Interviewer: The binder covers a mostly helical surface near the N-terminus of a bacterial carboxymuconolactone decarboxylase protein, where hydrophobic side chains lie among charged ones. It is a nanobody, numbered sequentially along its chain.

The target sequence is: MNAERYERGARMLAAVDGVAGLEVVETLAKSFPDFARYVVEFPFGDIYTREGLGLRERELATVAALCALGNALSQLRVHVHAALHVGCKPGEVVEVVMQMAVYAGFPAALNGLSVVREVFAETGIQLPLD

The starting binder is: QLQLVETGGGLVKPGGSLRLSCVVSGFTVSERLMAWVRQAPGKELEWVSSIFADFGFTFYEDSVKGRFTISTDNAKNTLYLQMSSLKPEDTAVYYCARGLLPNFYILYWGQGTQVTVSS

Backbone model:
Amino acid sequence: MNAERYERGARMLAAVDGVAGLEVVETLAKSFPDFARYVVEFPFGDIYTREGLGLRERELATVAALCALGNALSQLRVHVHAALHVGCKPGEVVEVVMQMAVYAGFPAALNGLSVVREVFAETGIQLPLD
Amino acid sequence: QLQLVETGGGLVKPGGSLRLSCVVSGFTVSERLMAWVRQAPGKELEWVSSIFADFGFTFYEDSVKGRFTISTDNAKNTLYLQMSSLKPEDTAVYYCARGLLPNFYILYWGQGTQVTVSS
């Protein structure tokens, strides 16, 4: 076991998605301990710690990818929260999701906007934006 | 050299209080996910509480919520567990542990300190 890799990942996960991210992983670990470890170590310990892209840009790219997939809405919800947490402006998140109408079609973008609406309601962000 | 040294255990009556301390050397307590774990006689290791002090996050096992408080004193590089409203089922050896949940990721733990809650 490479505990340094895990600890690096847990610290990055806390920075990206706060206490909610750590709680999700701990819940996952009750049923799927190896996979929970993989979620911490690789995405957050290895990829997100690389210097070439900042956390804001990583979360906006992640929101785009998950929205475009069309079948990952529960994960899109997590990463809309994370984007706000790392300092993305609400308008930037909305623009990314609207842009997916161009590349993934209106159904994917409309589903993504539904997720954005739910997260913004939970976090006290009023729509429409100014 | 990494060291975690627990103190503060003892015999206490039900309803009483104890404060456990863990003095840490070799790494900075606030930078790691730190935990208290315990083992009652004949039982498996049980996670009690965790803290990620740099982020201000604390976590508690359901049976200790509201009775136990985890904290750090970063100037002393020390982890604490304030235990109150103690019950006989809290009887165990308590260990300070570096930052791994679930328990199978425990890298370092101390020698432990015995807490006995009995009439």

How do they meet?

Designer: The structures and binding effects described here are all computed, with none measured. The binder's CDR2 lays phenylalanines over the target from Arg11 to Glu23, and its Asp54 pairs with target Arg11. Binder Arg32 and Arg98 meet target Glu4 and Glu7, while CDR3 also supplies hydrophobic contacts. Each mutant is compared with the reference, the best design so far.

Interviewer: What does the substitution F57Y do in CDR2?

Designer: It ranks higher and becomes the reference. Tyr57 keeps the phenylalanine's packing against target Ala14, Gly18, Val19 and Leu22, and adds a hydrogen bond to the Ala14 backbone. That polar anchor probably explains the gain.

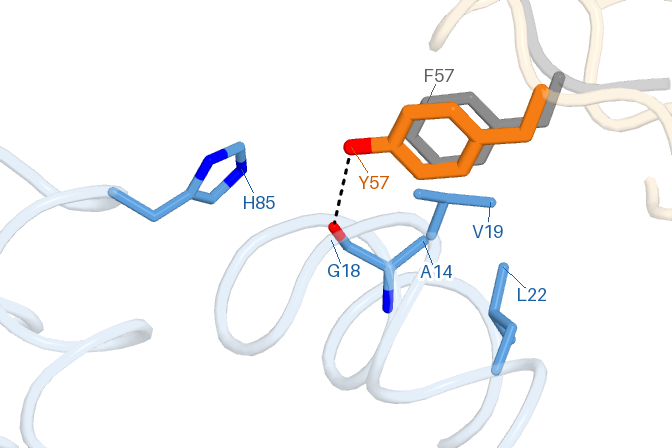
F57Y is shown with the old side chain gray, the new one orange, and target Ala14, Gly18, Val19, Leu22 and His85 blue. Only one of the repeated predictions is pictured each time, with dashes for its possible hydrogen bonds; the text follows the consensus of the predictions, so the two can differ.

Interviewer: And N103R, in CDR3?

Designer: Predicted affinity increases, so it is carried forward. Asn103 only grazes target Glu26 and Lys30, whereas arginine forms salt bridges with Glu23 and Glu26. It also packs against Glu26 and hydrogen-bonds to it through its own backbone. A long, positive side chain seems to suit this acidic patch, even though binder Phe59 and Leu101 give up some packing.

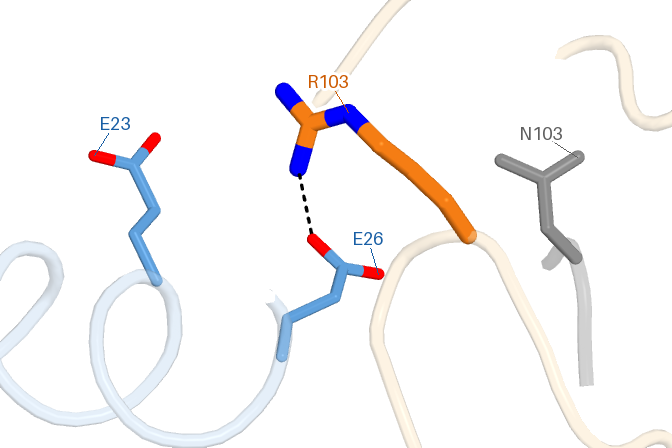
N103R is shown beside target Glu23 and Glu26, with the old binder laid onto the new pose.

Interviewer: How does R98N fare in the same loop?

Designer: It ranks lower. The salt bridge to target Glu7 becomes a hydrogen bond, and binder Arg32 loses its salt bridges to target Glu4 and Glu7. A neutral amide apparently cannot replace that charge pairing.

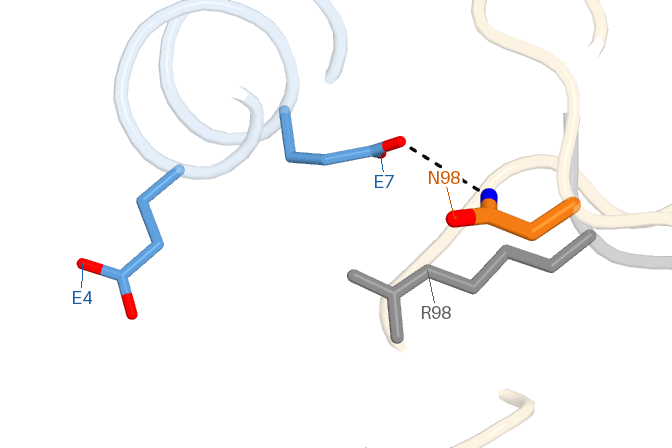
R98N is shown with target Glu4 and Glu7.

Interviewer: What about R103Y?

Designer: That is a predicted loss. Tyrosine rests against target Lys30, giving up the arginine's bonds to Glu23 and Glu26. Binder Phe59 regains its packing on target Leu22 and Glu23, but the charged contacts appear to be worth more, and Arg103 stays.

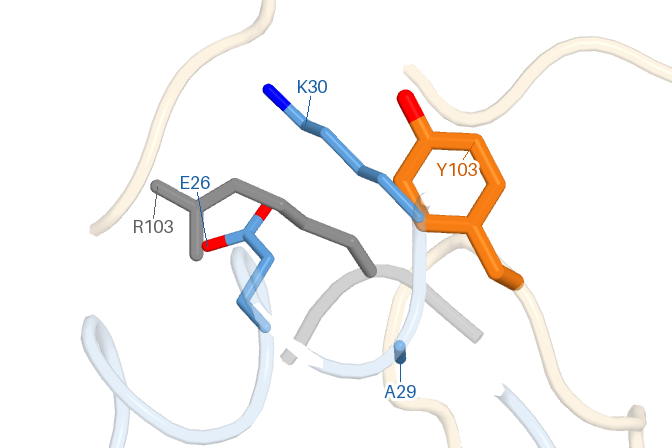
R103Y is shown near target Glu26, Ala29 and Lys30, with the old binder laid onto the new pose.

Interviewer: What happens with D54N in CDR2?

Designer: Predicted affinity decreases sharply. Asp54 packs against target Arg11 and forms a salt bridge with it. With asparagine, the binder adopts a different pose, leaving this residue just brushing target Ala29 and Pro33. Since the two side chains are similar in size, the charge probably helps set the pose.

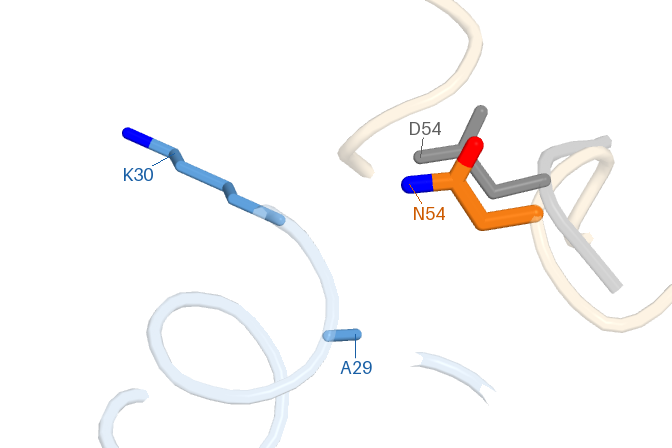
D54N is shown near target Ala29 and Lys30, with the old binder laid onto the new pose.

Interviewer: And next door, F55Y?

Designer: It ranks far lower. Phe55 lies against target Arg11, Ala14 and Ala15, while the tyrosine mutant cannot be placed reliably. The added hydroxyl may fit poorly there, but that is an inference without a dependable structure.

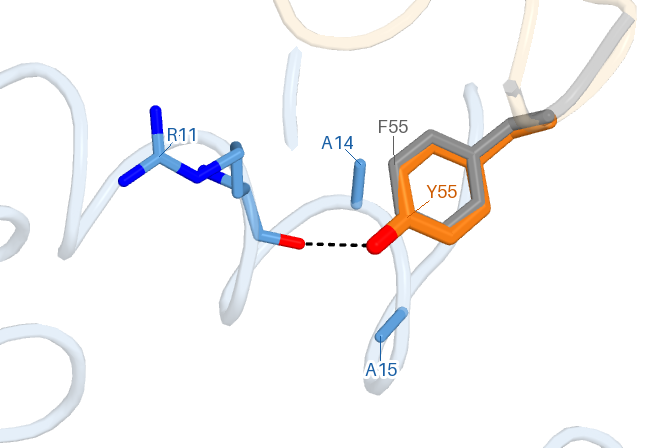
F55Y is shown with target Arg11, Ala14 and Ala15.

Interviewer: What does L101K do in CDR3?

Designer: It brings a large predicted loss. Leu101 packs against target Glu26, and although lysine could in principle pair with that acid, the mutant's binding mode is uncertain. The position may need nonpolar packing despite the nearby charge.

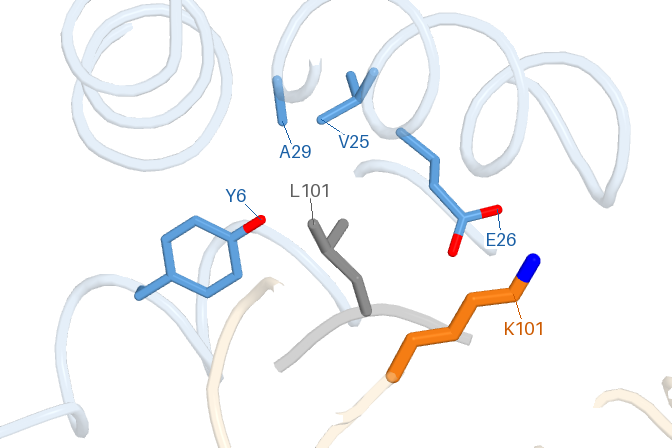
L101K is laid onto the earlier pose beside target Tyr6, Val25, Glu26 and Ala29.

Interviewer: How about G99T, also in CDR3?

Designer: This mutant ranks far higher and becomes the reference. Both glycine and threonine make only glancing contact with target Glu7, so direct contact does not explain it. New packing appears elsewhere: binder Leu101 on target Val25, binder Tyr105 on target Tyr6, and binder Leu107 on target Glu7. Replacing flexible glycine with a branched residue may steady the loop in a useful shape.

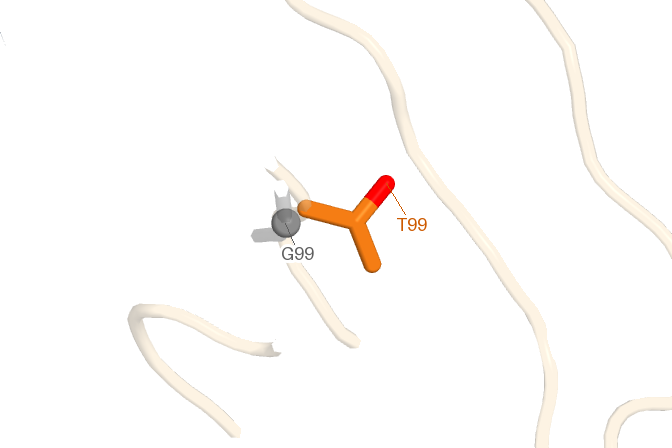
G99T is shown with no target residue close enough to be drawn.

Interviewer: Back in CDR2, what comes of F55G?

Designer: Predicted affinity decreases steeply. Glycine removes the ring that covers target Arg11, Ala14 and Ala15, and no trustworthy pose emerges. Together with the tyrosine result, this suggests a close fit for phenylalanine.

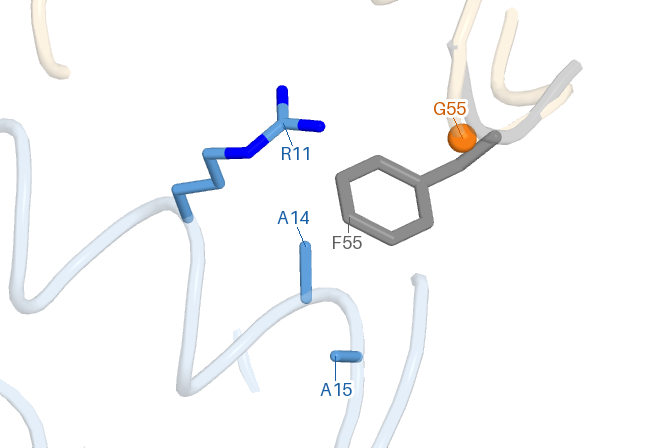
F55G is laid onto the earlier pose beside target Arg11, Ala14 and Ala15.

Interviewer: And P102N in CDR3?

Designer: The predicted loss is large. Pro102 sits against target Leu22 and Glu26. Asparagine keeps only the Glu26 contact, adding a hydrogen bond from its backbone. Meanwhile, binder Arg103 loses its salt bridge to target Glu23 and its backbone bond to Glu26, and binder Leu101 leaves target Val25. Proline's rigidity probably positions its neighbours.

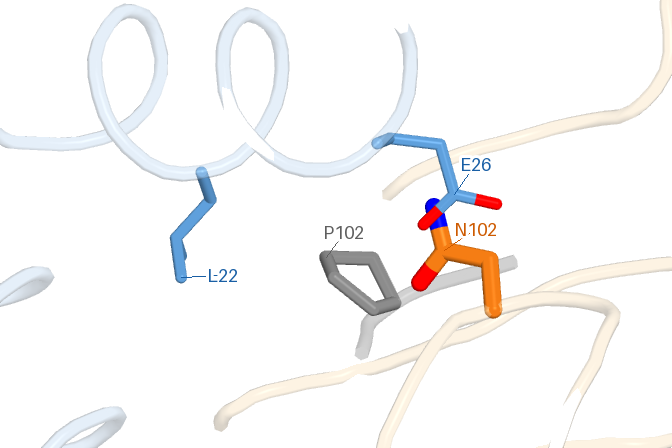
P102N is shown with target Leu22 and Glu26.

Interviewer: Where does D54L rank?

Designer: Far lower. The salt bridge to target Arg11 disappears and the pose changes, putting leucine against target Ala29. Both a polar and a hydrophobic replacement displace the binder, which strengthens the case for a negative charge here.

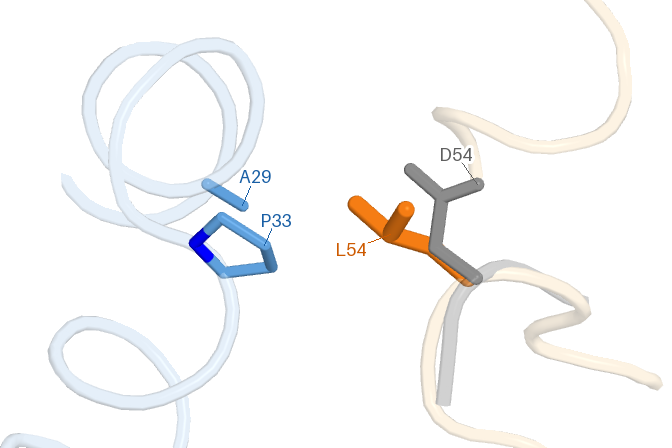
D54L is shown near target Ala29 and Pro33, with the old binder laid onto the new pose.

Interviewer: What does E31Q do in CDR1?

Designer: Predicted affinity is about unchanged, and the reference stays. Either residue hydrogen-bonds to target Arg11 through its own backbone, which probably makes the side-chain charge dispensable.

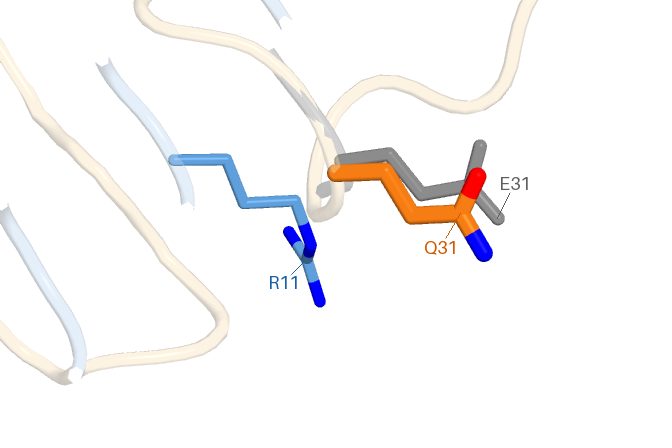
E31Q is shown with target Arg11.

Interviewer: What about Y57S in CDR2?

Designer: It gives a large predicted loss. In the reference, Tyr57 covers target Ala14, Gly18, Val19 and Leu22, and hydrogen-bonds to both the Ala14 backbone and His85. Serine scarcely reaches Val19. A hydroxyl seems of little use without the ring that positions it and supplies the packing.

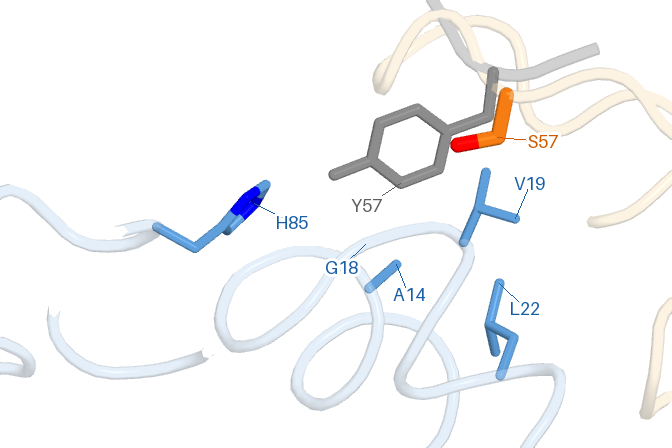
Y57S is shown with target Ala14, Gly18, Val19, Leu22 and His85.

Interviewer: And R98T in CDR3?

Designer: That mutant ranks far lower. The salt bridge to target Glu7 is gone, and threonine makes no lasting target contact. Binder Asp54, Leu100 and Leu101 each lose some packing, which new contacts from Arg32 and Leu100 apparently do not offset. As with asparagine, the missing reach and charge are the likely cause.

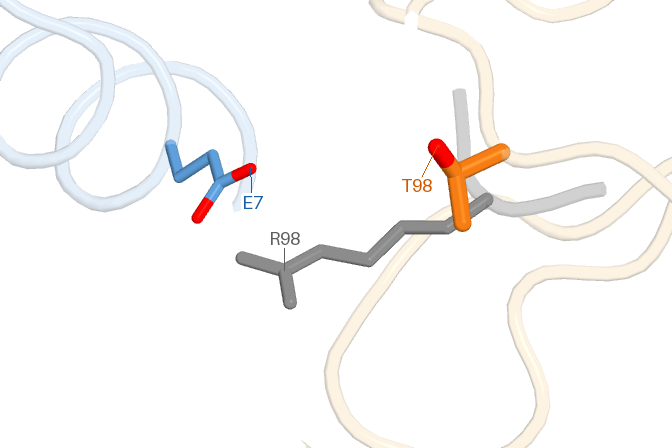
R98T is shown with target Glu7.

Interviewer: How does R32H in CDR1 compare?

Designer: It ranks about level with the reference and is not adopted. Histidine replaces the salt bridge to target Glu7 with a hydrogen bond, which seems sufficient at this position.

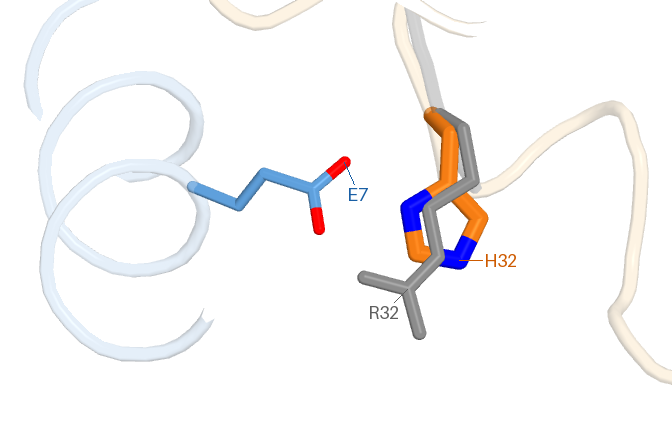
R32H is shown with target Glu7.

Interviewer: What is the effect of E31D?

Designer: There is no clear predicted gain or loss, so Glu31 stays. The shorter acid keeps the backbone hydrogen bond to target Arg11. Binder Leu100 loses contact with target Met1 at little apparent cost.

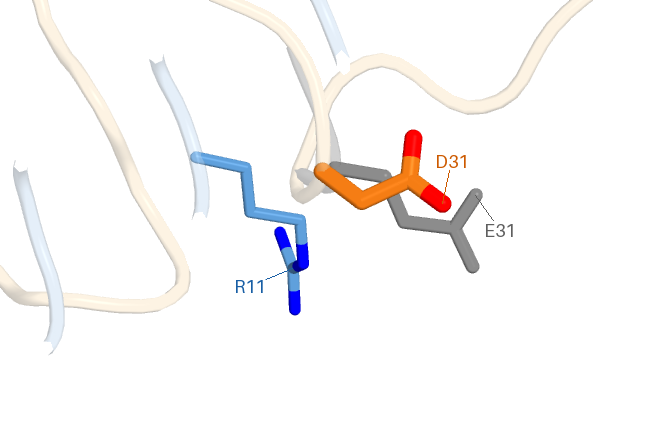
E31D is shown with target Arg11.

Interviewer: And R32L?

Designer: Predicted affinity decreases. Leucine touches target Glu7 but cannot offer arginine's salt bridge or histidine's hydrogen bond. Binder Asp54, Leu100 and Leu101 also shed some packing, although Phe52 and Leu100 gain other contacts. The position appears to prefer a polar partner for the acid.

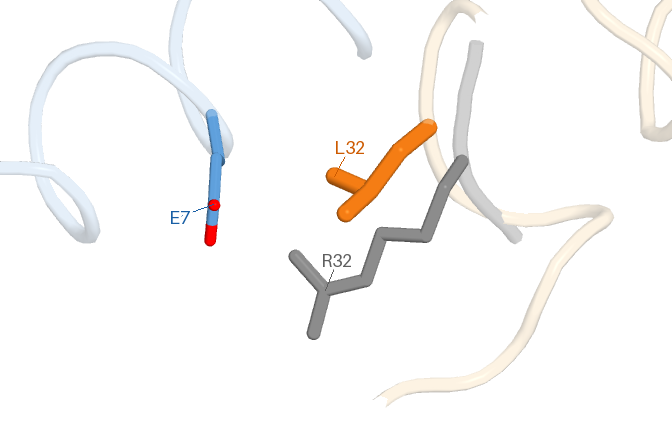
R32L is shown with target Glu7.

Interviewer: Which design ranks highest overall?

Designer: The one carrying F57Y, G99T and N103R. It ranks far higher than the start, and its interface is predicted with confidence.

Its sequence is: QLQLVETGGGLVKPGGSLRLSCVVSGFTVSERLMAWVRQAPGKELEWVSSIFADFGYTFYEDSVKGRFTISTDNAKNTLYLQMSSLKPEDTAVYYCARTLLPRFYILYWGQGTQVTVSS

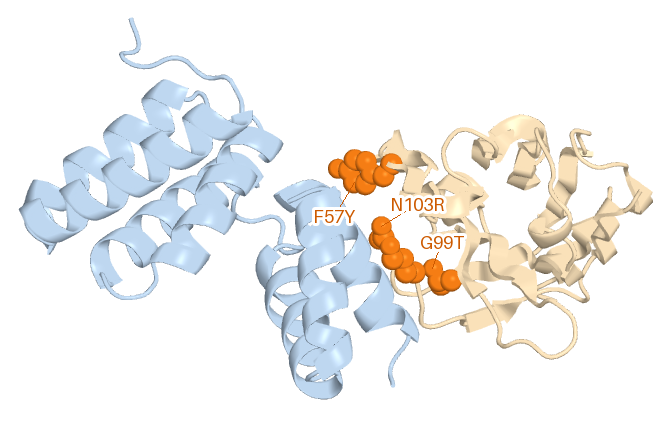
The whole final complex is shown with the target pale blue, the binder pale orange, and the side chains that differ from the start as orange spheres.

Interviewer: What does this target want from a binder?

Designer: The predictions favor matched charges at three sites: binder Asp54 with target Arg11, binder Arg98 with target Glu7, and binder Arg103 with target Glu23 and Glu26. They also favor aromatic cover around target Ala14, with a plain ring at binder Phe55 and a hydrogen-bonding one at Tyr57. In CDR3, they prefer Leu101 for packing, with Thr99 and Pro102 probably shaping the loop.

CDR1 is more tolerant, accepting glutamine or aspartate at position 31 and histidine at 32, though leucine at 32 is disfavored. The predictions argue against neutralizing the three charged anchors, removing either ring, adding a hydroxyl at 55, putting lysine at 101 or giving up the proline at 102.